# Side-chain swaps in a minibinder against ketohydroxyglutarate aldolase

The starting design was an 86-residue minibinder that the model could not place with any confidence on its target, a ketohydroxyglutarate aldolase from Alcaligenaceae (the sequence may be just one domain of it).

Target sequence: MSNIQLTLSVEESYMGRYAEVVENCRRAGMLVERQLVTVGVITGTIDTSKVQALSHIAGVRNVEPSRTNRCLGVPPSQ

Starting binder sequence: SLRKEIYIRLFGVTAKEEAEAFEKIRGILDDFGLAYILESQPLGEDALFHVLFLEPEKVSLKTMKEIAAEVRKKVNKPRPIRIVNN

Computed backbone of the complex, before any changes:
Amino acid sequence: MSNIQLTLSVEESYMGRYAEVVENCRRAGMLVERQLVTVGVITGTIDTSKVQALSHIAGVRNVEPSRTNRCLGVPPSQ
Amino acid sequence: SLRKEIYIRLFGVTAKEEAEAFEKIRGILDDFGLAYILESQPLGEDALFHVLFLEPEKVSLKTMKEIAAEVRKKVNKPRPIRIVNN
């Protein structure tokens, strides 16, 4: 059994039903870690065998492995 | 216990537009002179940007709102922005 961290985007037209989308993701086996309601993003972990089912949930636009391009910013003067 | 963050989602952006937005957001953050991590993630046709402030005790809610306002002004058609202020 292995888990993968995912970031899901919610369809713009489903933003008013965000909680419904989250609940359906939970039913599909996702452990929901962050609910970024205003931006329509759900993050969490799921068994890798169940990942593809998330893409068929009404209101889920994209399913992506959580990964980033990153920049560390520091003040230019001390 | 103190955690200050900004999330920005852009709808319908190309990879080039995502990279341009990243550089604009980075420039805005650098102008405020704060310590931060900026991350971006593609979300199919969208992009998600995440700012984590490394010295949250030096960052006020007012400052985070000013940063968000600069993002709305300088990044073409930014969509929802979420501020996390603990």

All structures and outcomes described here were predicted by a structural model, and none was checked by experiment. Every swap was made in the binder, on the running best at the time.

## F11R, Y36N and D46Q

The first design replaced F11 on strand 1, Y36 on strand 2 and D46 on strand 3, none of which had a known partner on the target. The prediction hardly moved, and the start remained the running best. Trading two aromatics and an acid for other polar side chains still gave no reliable placement.

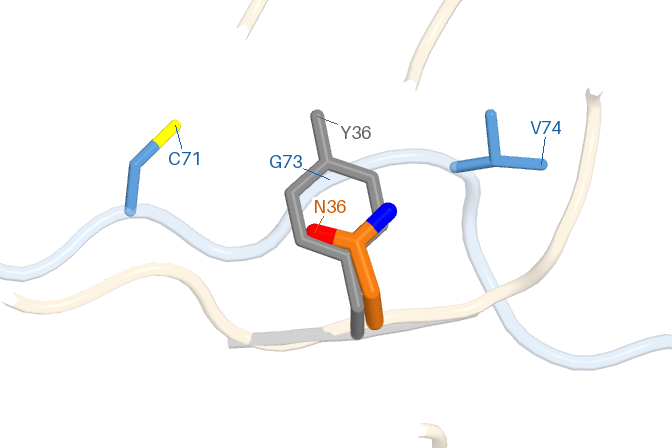
The binder's Y36N swap is shown with target C71, G73 and V74, with the old side chain in gray, the new one in orange and the target's residues in blue. Dashes in these pictures mark polar contacts in a single prediction; some don't hold up in repeat predictions, and the text doesn't count them.

## Y36F

This swap removed only the hydroxyl of Y36, whose contacts were unknown. By the model, the design was about as likely to bind as the start, and it was set aside. Its position on the target stayed uncertain.

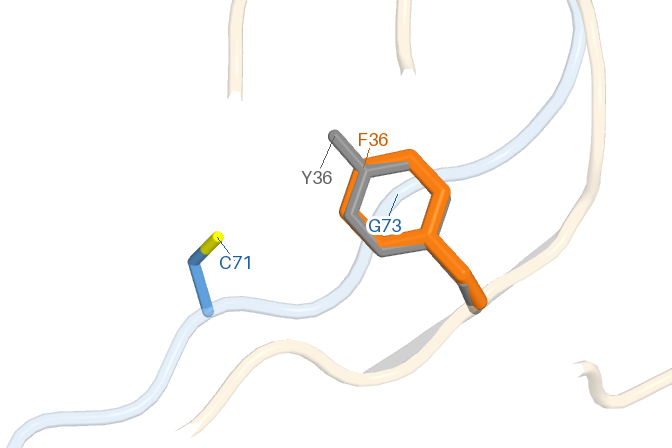
The Y36F swap is shown with target C71 and G73.

## F11K

F11, also without assignable contacts, became a lysine. The design came out level in the prediction and was not kept. A flexible positive side chain here did not settle the docking.

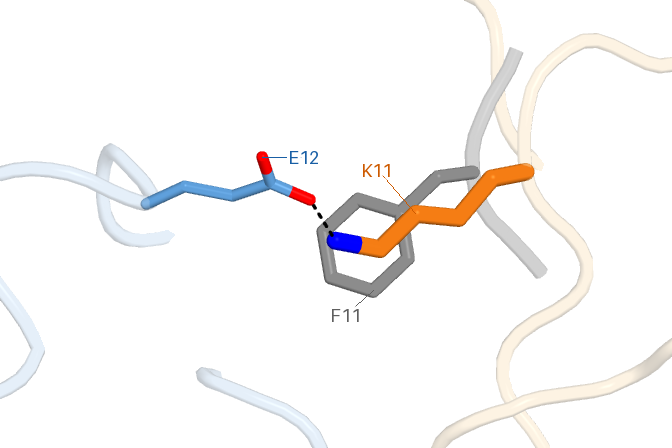
The F11K swap is shown with target E12.

## R9L

On strand 1, R9 had no defined partner and was changed to leucine. This was a better predicted binder and became the running best.

The binder now had a definite placement, with L9 just grazing target V39. So light a contact hardly explains the gain. Losing a long, charged side chain may have eased docking in this particular sequence.

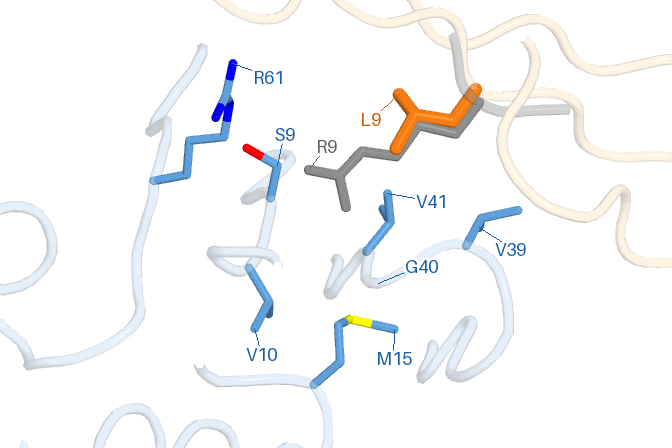
The R9L swap is shown with target residues including V10, V39, G40 and R61.

## L43S

Binder L43, on strand 2, rested against target T7 and E64 while its backbone hydrogen-bonded to target N62. With serine there, the design came out far behind in the prediction, so leucine stayed.

The model could no longer place the binder reliably. Serine was probably too small and polar to cover the threonine methyl and the carbon stretch of the glutamate.

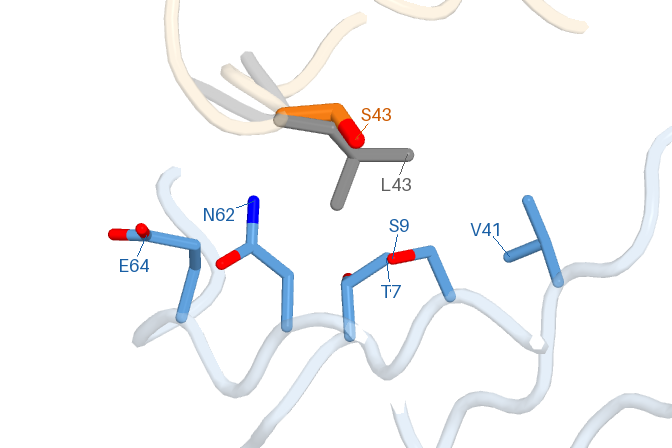
The L43S swap is shown with target T7, S9, V41, N62 and E64.

## Y7Q, L38Y and R79Y

Before these swaps, binder Y7 hydrogen-bonded to target R34 and leaned on L36. Binder L38 lay against target C71 and paired with its backbone, while binder R79 had no consistent partner. The design was far less likely to bind, by the model, and was dropped.

No dependable docking remained. Losing the ring at position 7 or crowding position 38 could have been responsible, but the three swaps were not separated.

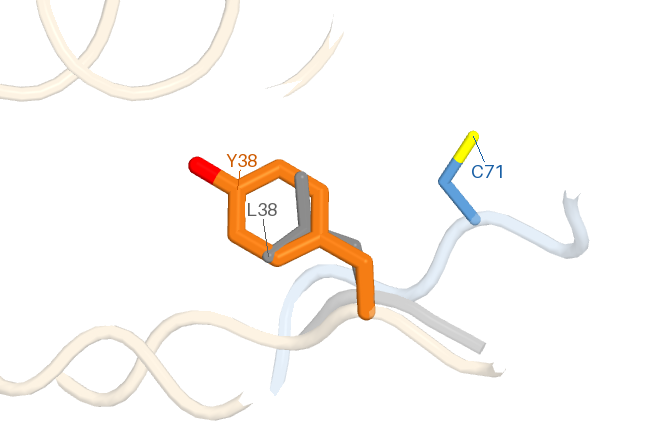
The L38Y swap is shown with target C71.

## R82Q

On strand 4, R82 only skimmed the target stretch from Q35 to V39. Shortening it to glutamine gave a far better predicted binder, which became the running best.

Q82 nestled against target L36, T38 and V39 and hydrogen-bonded to the backbone of V37, T38 and V39. An amide can both donate and accept hydrogen bonds, which probably suited this short helical turn better than arginine did. Elsewhere, binder R79 gained a salt bridge to target E12 and contact with M15, and binder L43 reached target N62. Binder F22 and L38 lost their packing against target R70 and C71, respectively.

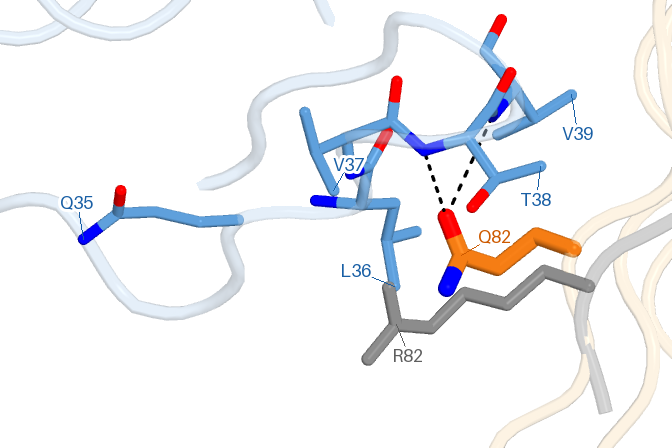
The R82Q swap is shown with target Q35 through V39.

## A35V, P80L and Q82L

Binder A35 had sat against target P75, P80 had brushed target T38 and V39, and Q82 had gripped the helical turn. Swapping them for valine, leucine and leucine put the design far behind in the prediction, and it was discarded.

Its placement became uncertain. Leucine cannot make the side-chain hydrogen bonds of Q82, which is a plausible cause, although the other two swaps may have contributed.

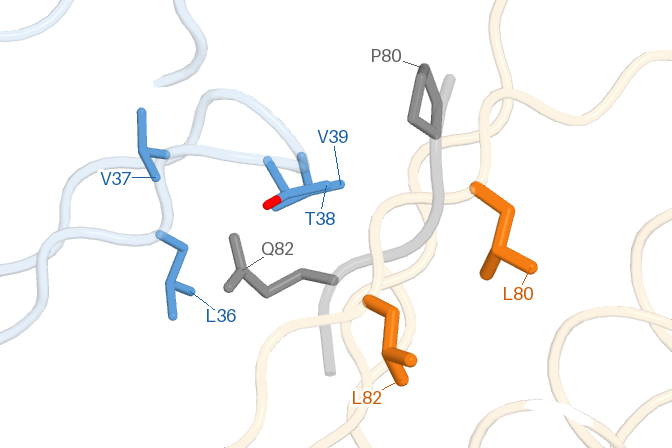
Q82L and P80L are shown with target L36 through V39, with the variant overlaid on the earlier design's pose.

## S40K

Binder S40, which shared a main-chain hydrogen bond with target N69, became a lysine. Predicted binding was essentially unchanged, and serine stayed. K40 kept the bond and added some packing against N69, suggesting that the backbone mattered more here than the side chain.

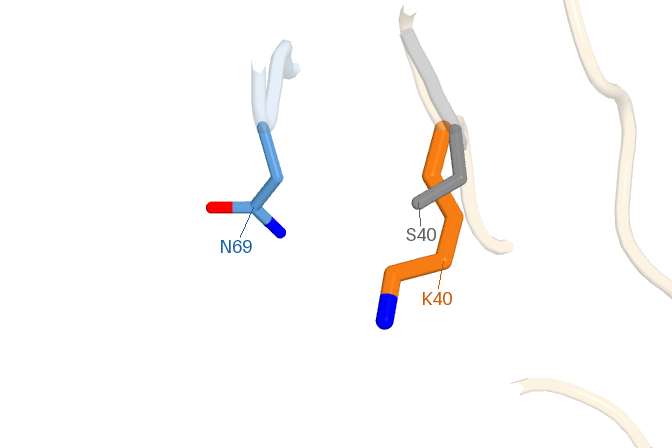
The S40K swap is shown with target N69.

## L9R, P42R and D46N

Binder L9 had light contact with target V39, as did P42 with target E64 and R67, while D46 formed a salt bridge with target R61. With all three swapped, the design was expected to be a weaker binder and was not carried forward.

R9 lay against V39 and hydrogen-bonded to its backbone, R42 only grazed E64, and N46 had no lasting contact. Binder Q41 also lost its hold on target S66 and R67. A more positive binder may have been unwelcome near the target's arginines, but no single swap can be blamed.

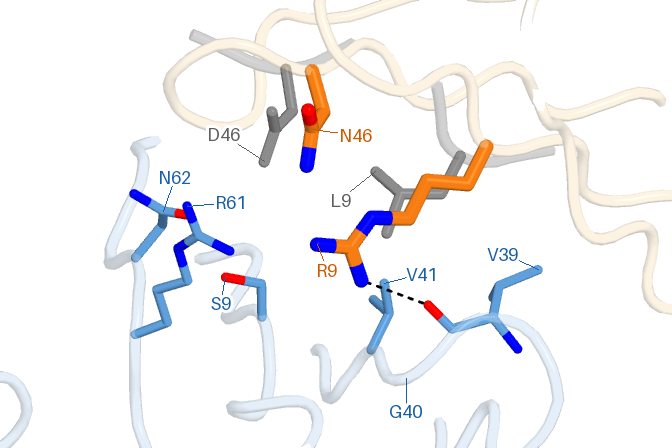
L9R and D46N are shown with target residues including V39, G40, R61 and N62.

## D46R

This swap reversed the charge of D46, the salt-bridge partner of target R61. The design came out about even in the prediction, so aspartate was retained.

R46 lay against R61 despite their like charges and hydrogen-bonded to the backbone of target V10. Binder Y7, L9 and F11 gained packing, while R79 lost its salt bridge to target E12. Gains and losses may have cancelled, and the D46 salt bridge appeared dispensable.

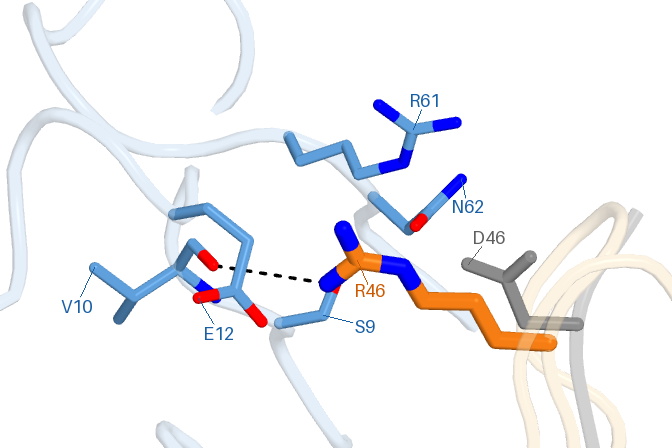
The D46R swap is shown with target S9, V10, E12, R61 and N62.

## L38H

Histidine replaced L38, whose backbone paired with that of target C71. The result was a poorer predicted binder, and leucine stayed.

The backbone bond survived, but the surrounding contacts shifted. Binder R26 left target C71 and binder L48 left target V41, while I37 and F49 of the binder found new contacts. A polar ring may have fitted this spot less comfortably than leucine.

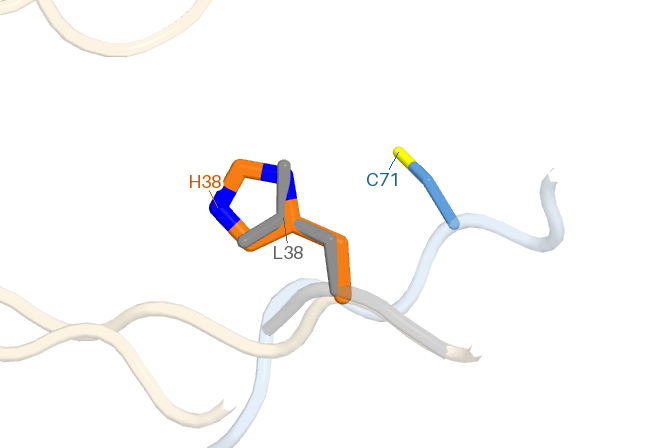
The L38H swap is shown with target C71.

## L43F

L43, now resting on target T7, N62 and E64, was enlarged to phenylalanine. By the model, this design was much less likely to bind, and it was rejected.

F43 kept those partners and also reached target L8 and S9, while binder Q41 lost its packing against target S66. The contacts alone do not explain so large a drop. Since serine also fared badly, the site probably favored the size and shape of leucine.

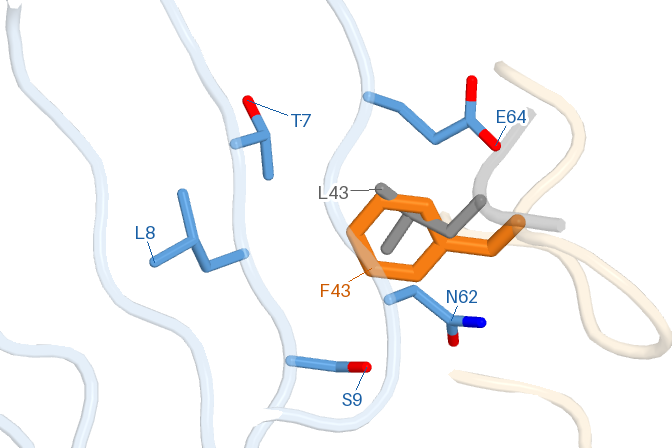
The L43F swap is shown with target T7, L8, S9, N62 and E64.

## F11H

Binder F11, in glancing contact with target E12 and R61, became a histidine. The prediction stayed about the same, as did the running best. H11 touched the same pair just as lightly, and the contacts gained and lost elsewhere apparently balanced.

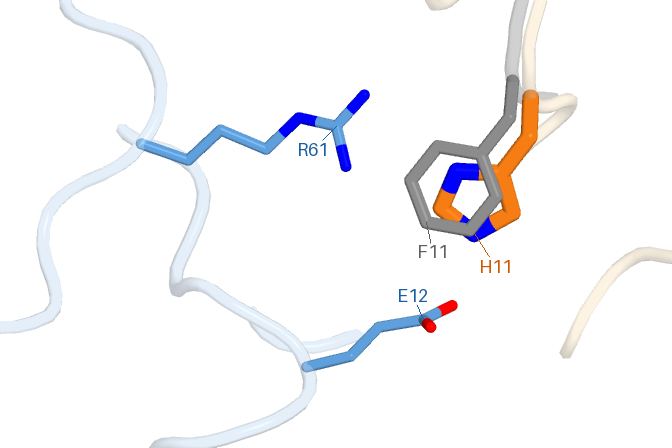
The F11H swap is shown with target E12 and R61.

## Y7F, A21V and Y36F

Binder Y7 had hydrogen-bonded to target R34 and leaned on L36. A21, in helix 1, had no regular target contact, and Y36 lay against target G73 and paired with its backbone. The design with all three swaps came out ahead in the prediction and became the running best.

F7 gave up the R34 bond and covered both L36 and V39. V21 still had no regular contact, and F36 behaved as the tyrosine had. Binder L9 and P80 also closed in on target V39, although R79 lost its salt bridge to target E12. Better nonpolar cover around V39 is a reasonable explanation, but the credit belongs to the set.

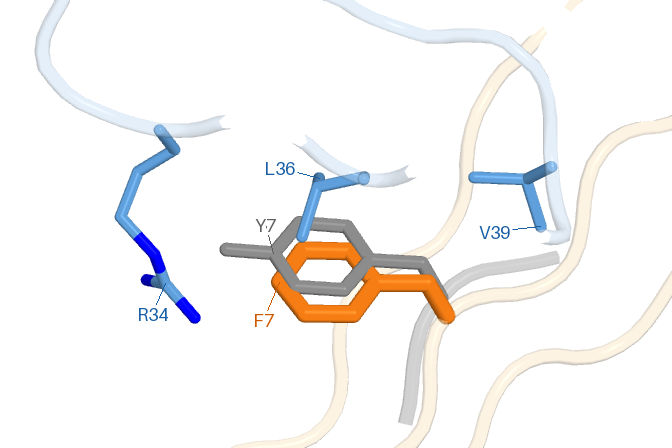
The Y7F swap is shown with target R34, L36 and V39.

## L34F

The binder's loop residue L34, which skimmed target G73, V74 and P75, became a phenylalanine. The design was neither a better nor a poorer predicted binder and was not kept. F34 only brushed G73 and P75, so the larger ring apparently found little to cover.

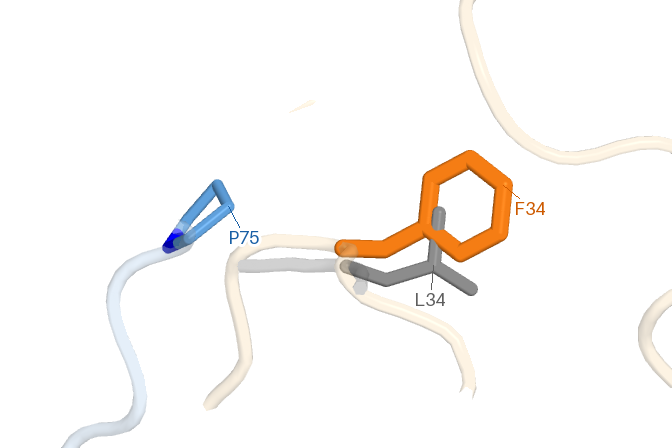
The L34F swap is shown with target P75.

## L9R, E18Q and P80Y

Binder L9 and P80 both rested on target V39, while E18 in helix 1 had no stable partner. With arginine, tyrosine and glutamine in their respective places, the design was expected to be a stronger binder and became the running best.

R9 stayed against V39 and hydrogen-bonded to the target backbone at V10, V39 and G40, despite the nearby positive charge of target R61. Y80 covered target E12, M15 and V39 and hydrogen-bonded to E12, while Q18 remained without a partner. Binder E39 gained a hydrogen bond to target T68, and E45 a salt bridge to target R61.

R9 had also been present in the unplaced start and in a design that fell behind, so its value seemed to depend on its neighbors. Y80 may have helped to seat it, though none of these swaps was tested alone.

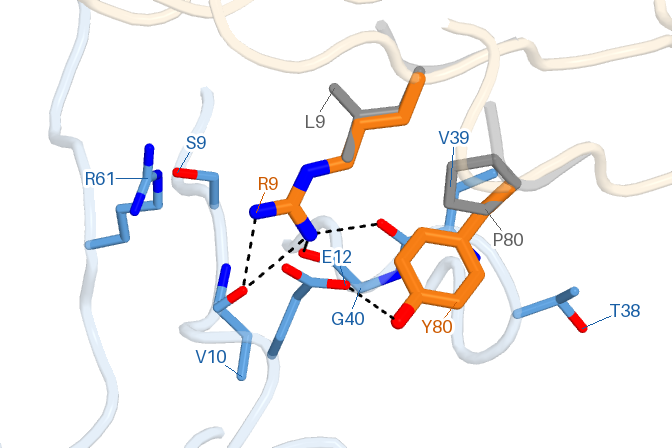
L9R and P80Y are shown with target residues including V10, E12, V39, G40 and R61.

## Q41R

Binder Q41 lay against target T7 and S66 and hydrogen-bonded to the target backbone at P65 and R67. Changing it to arginine made the design less likely to bind, by the model, so glutamine stayed.

R41 instead hydrogen-bonded to T7 and leaned on target T68, and binder E39 lost its bond to T68. The shorter amide was probably better matched to the backbone around this loop.

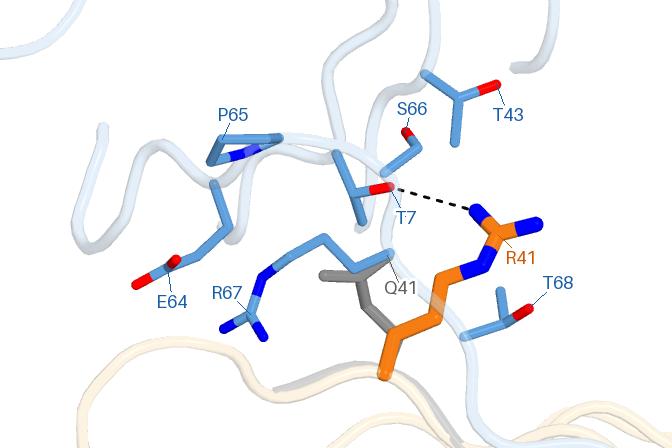
The Q41R swap is shown with target residues including T7, P65, S66, R67 and T68.

## The final design

The best design overall was the one produced by L9R, E18Q and P80Y, a far better predicted binder than the start, with a confidently modelled interface. It differed from the start by Y7F, E18Q, A21V, Y36F, P80Y and R82Q, since position 9 had returned to arginine.

Final binder sequence: SLRKEIFIRLFGVTAKEQAEVFEKIRGILDDFGLAFILESQPLGEDALFHVLFLEPEKVSLKTMKEIAAEVRKKVNKPRYIQIVNN

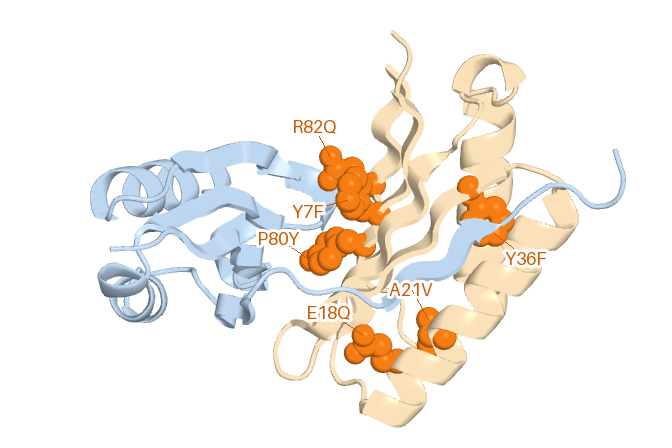
The whole final complex is shown with the target in pale blue, the binder in pale orange and the side chains that differ from the start as orange spheres.

## What this target wants from a binder

The predictions favored a close grip on the target's L36 to V39 stretch. Glutamine at binder position 82, bonding to the backbone of that turn, gave the clearest gain from a single swap. Around it, the best design had aromatic rings at 7 and 80 to cover target L36, V39 and M15, and an arginine at 9 to reach the target backbone, though these were favored only as parts of combined swaps.

Along strand 2, the favored arrangement paired the backbone of binder residues 36, 38 and 40 with target G73, C71 and N69. Among the side chains tried, the model preferred leucine at 38, glutamine at 41 and, most sharply, leucine at 43. Binder acids met the target's arginines, with E5 at R34, E39 at R70, and E45 and D46 at R61, although D46 could be replaced at little predicted cost and the others were not varied.

The predictions argued against serine or phenylalanine at 43, histidine at 38 and arginine at 41, and, less directly, against losing the ring at 7 or the amide at 82. The single swaps at 11, 34 and 40 made little difference. Extra contacts alone were a poor guide, and the model appeared to favor side chains whose size and hydrogen-bonding groups matched the local surface.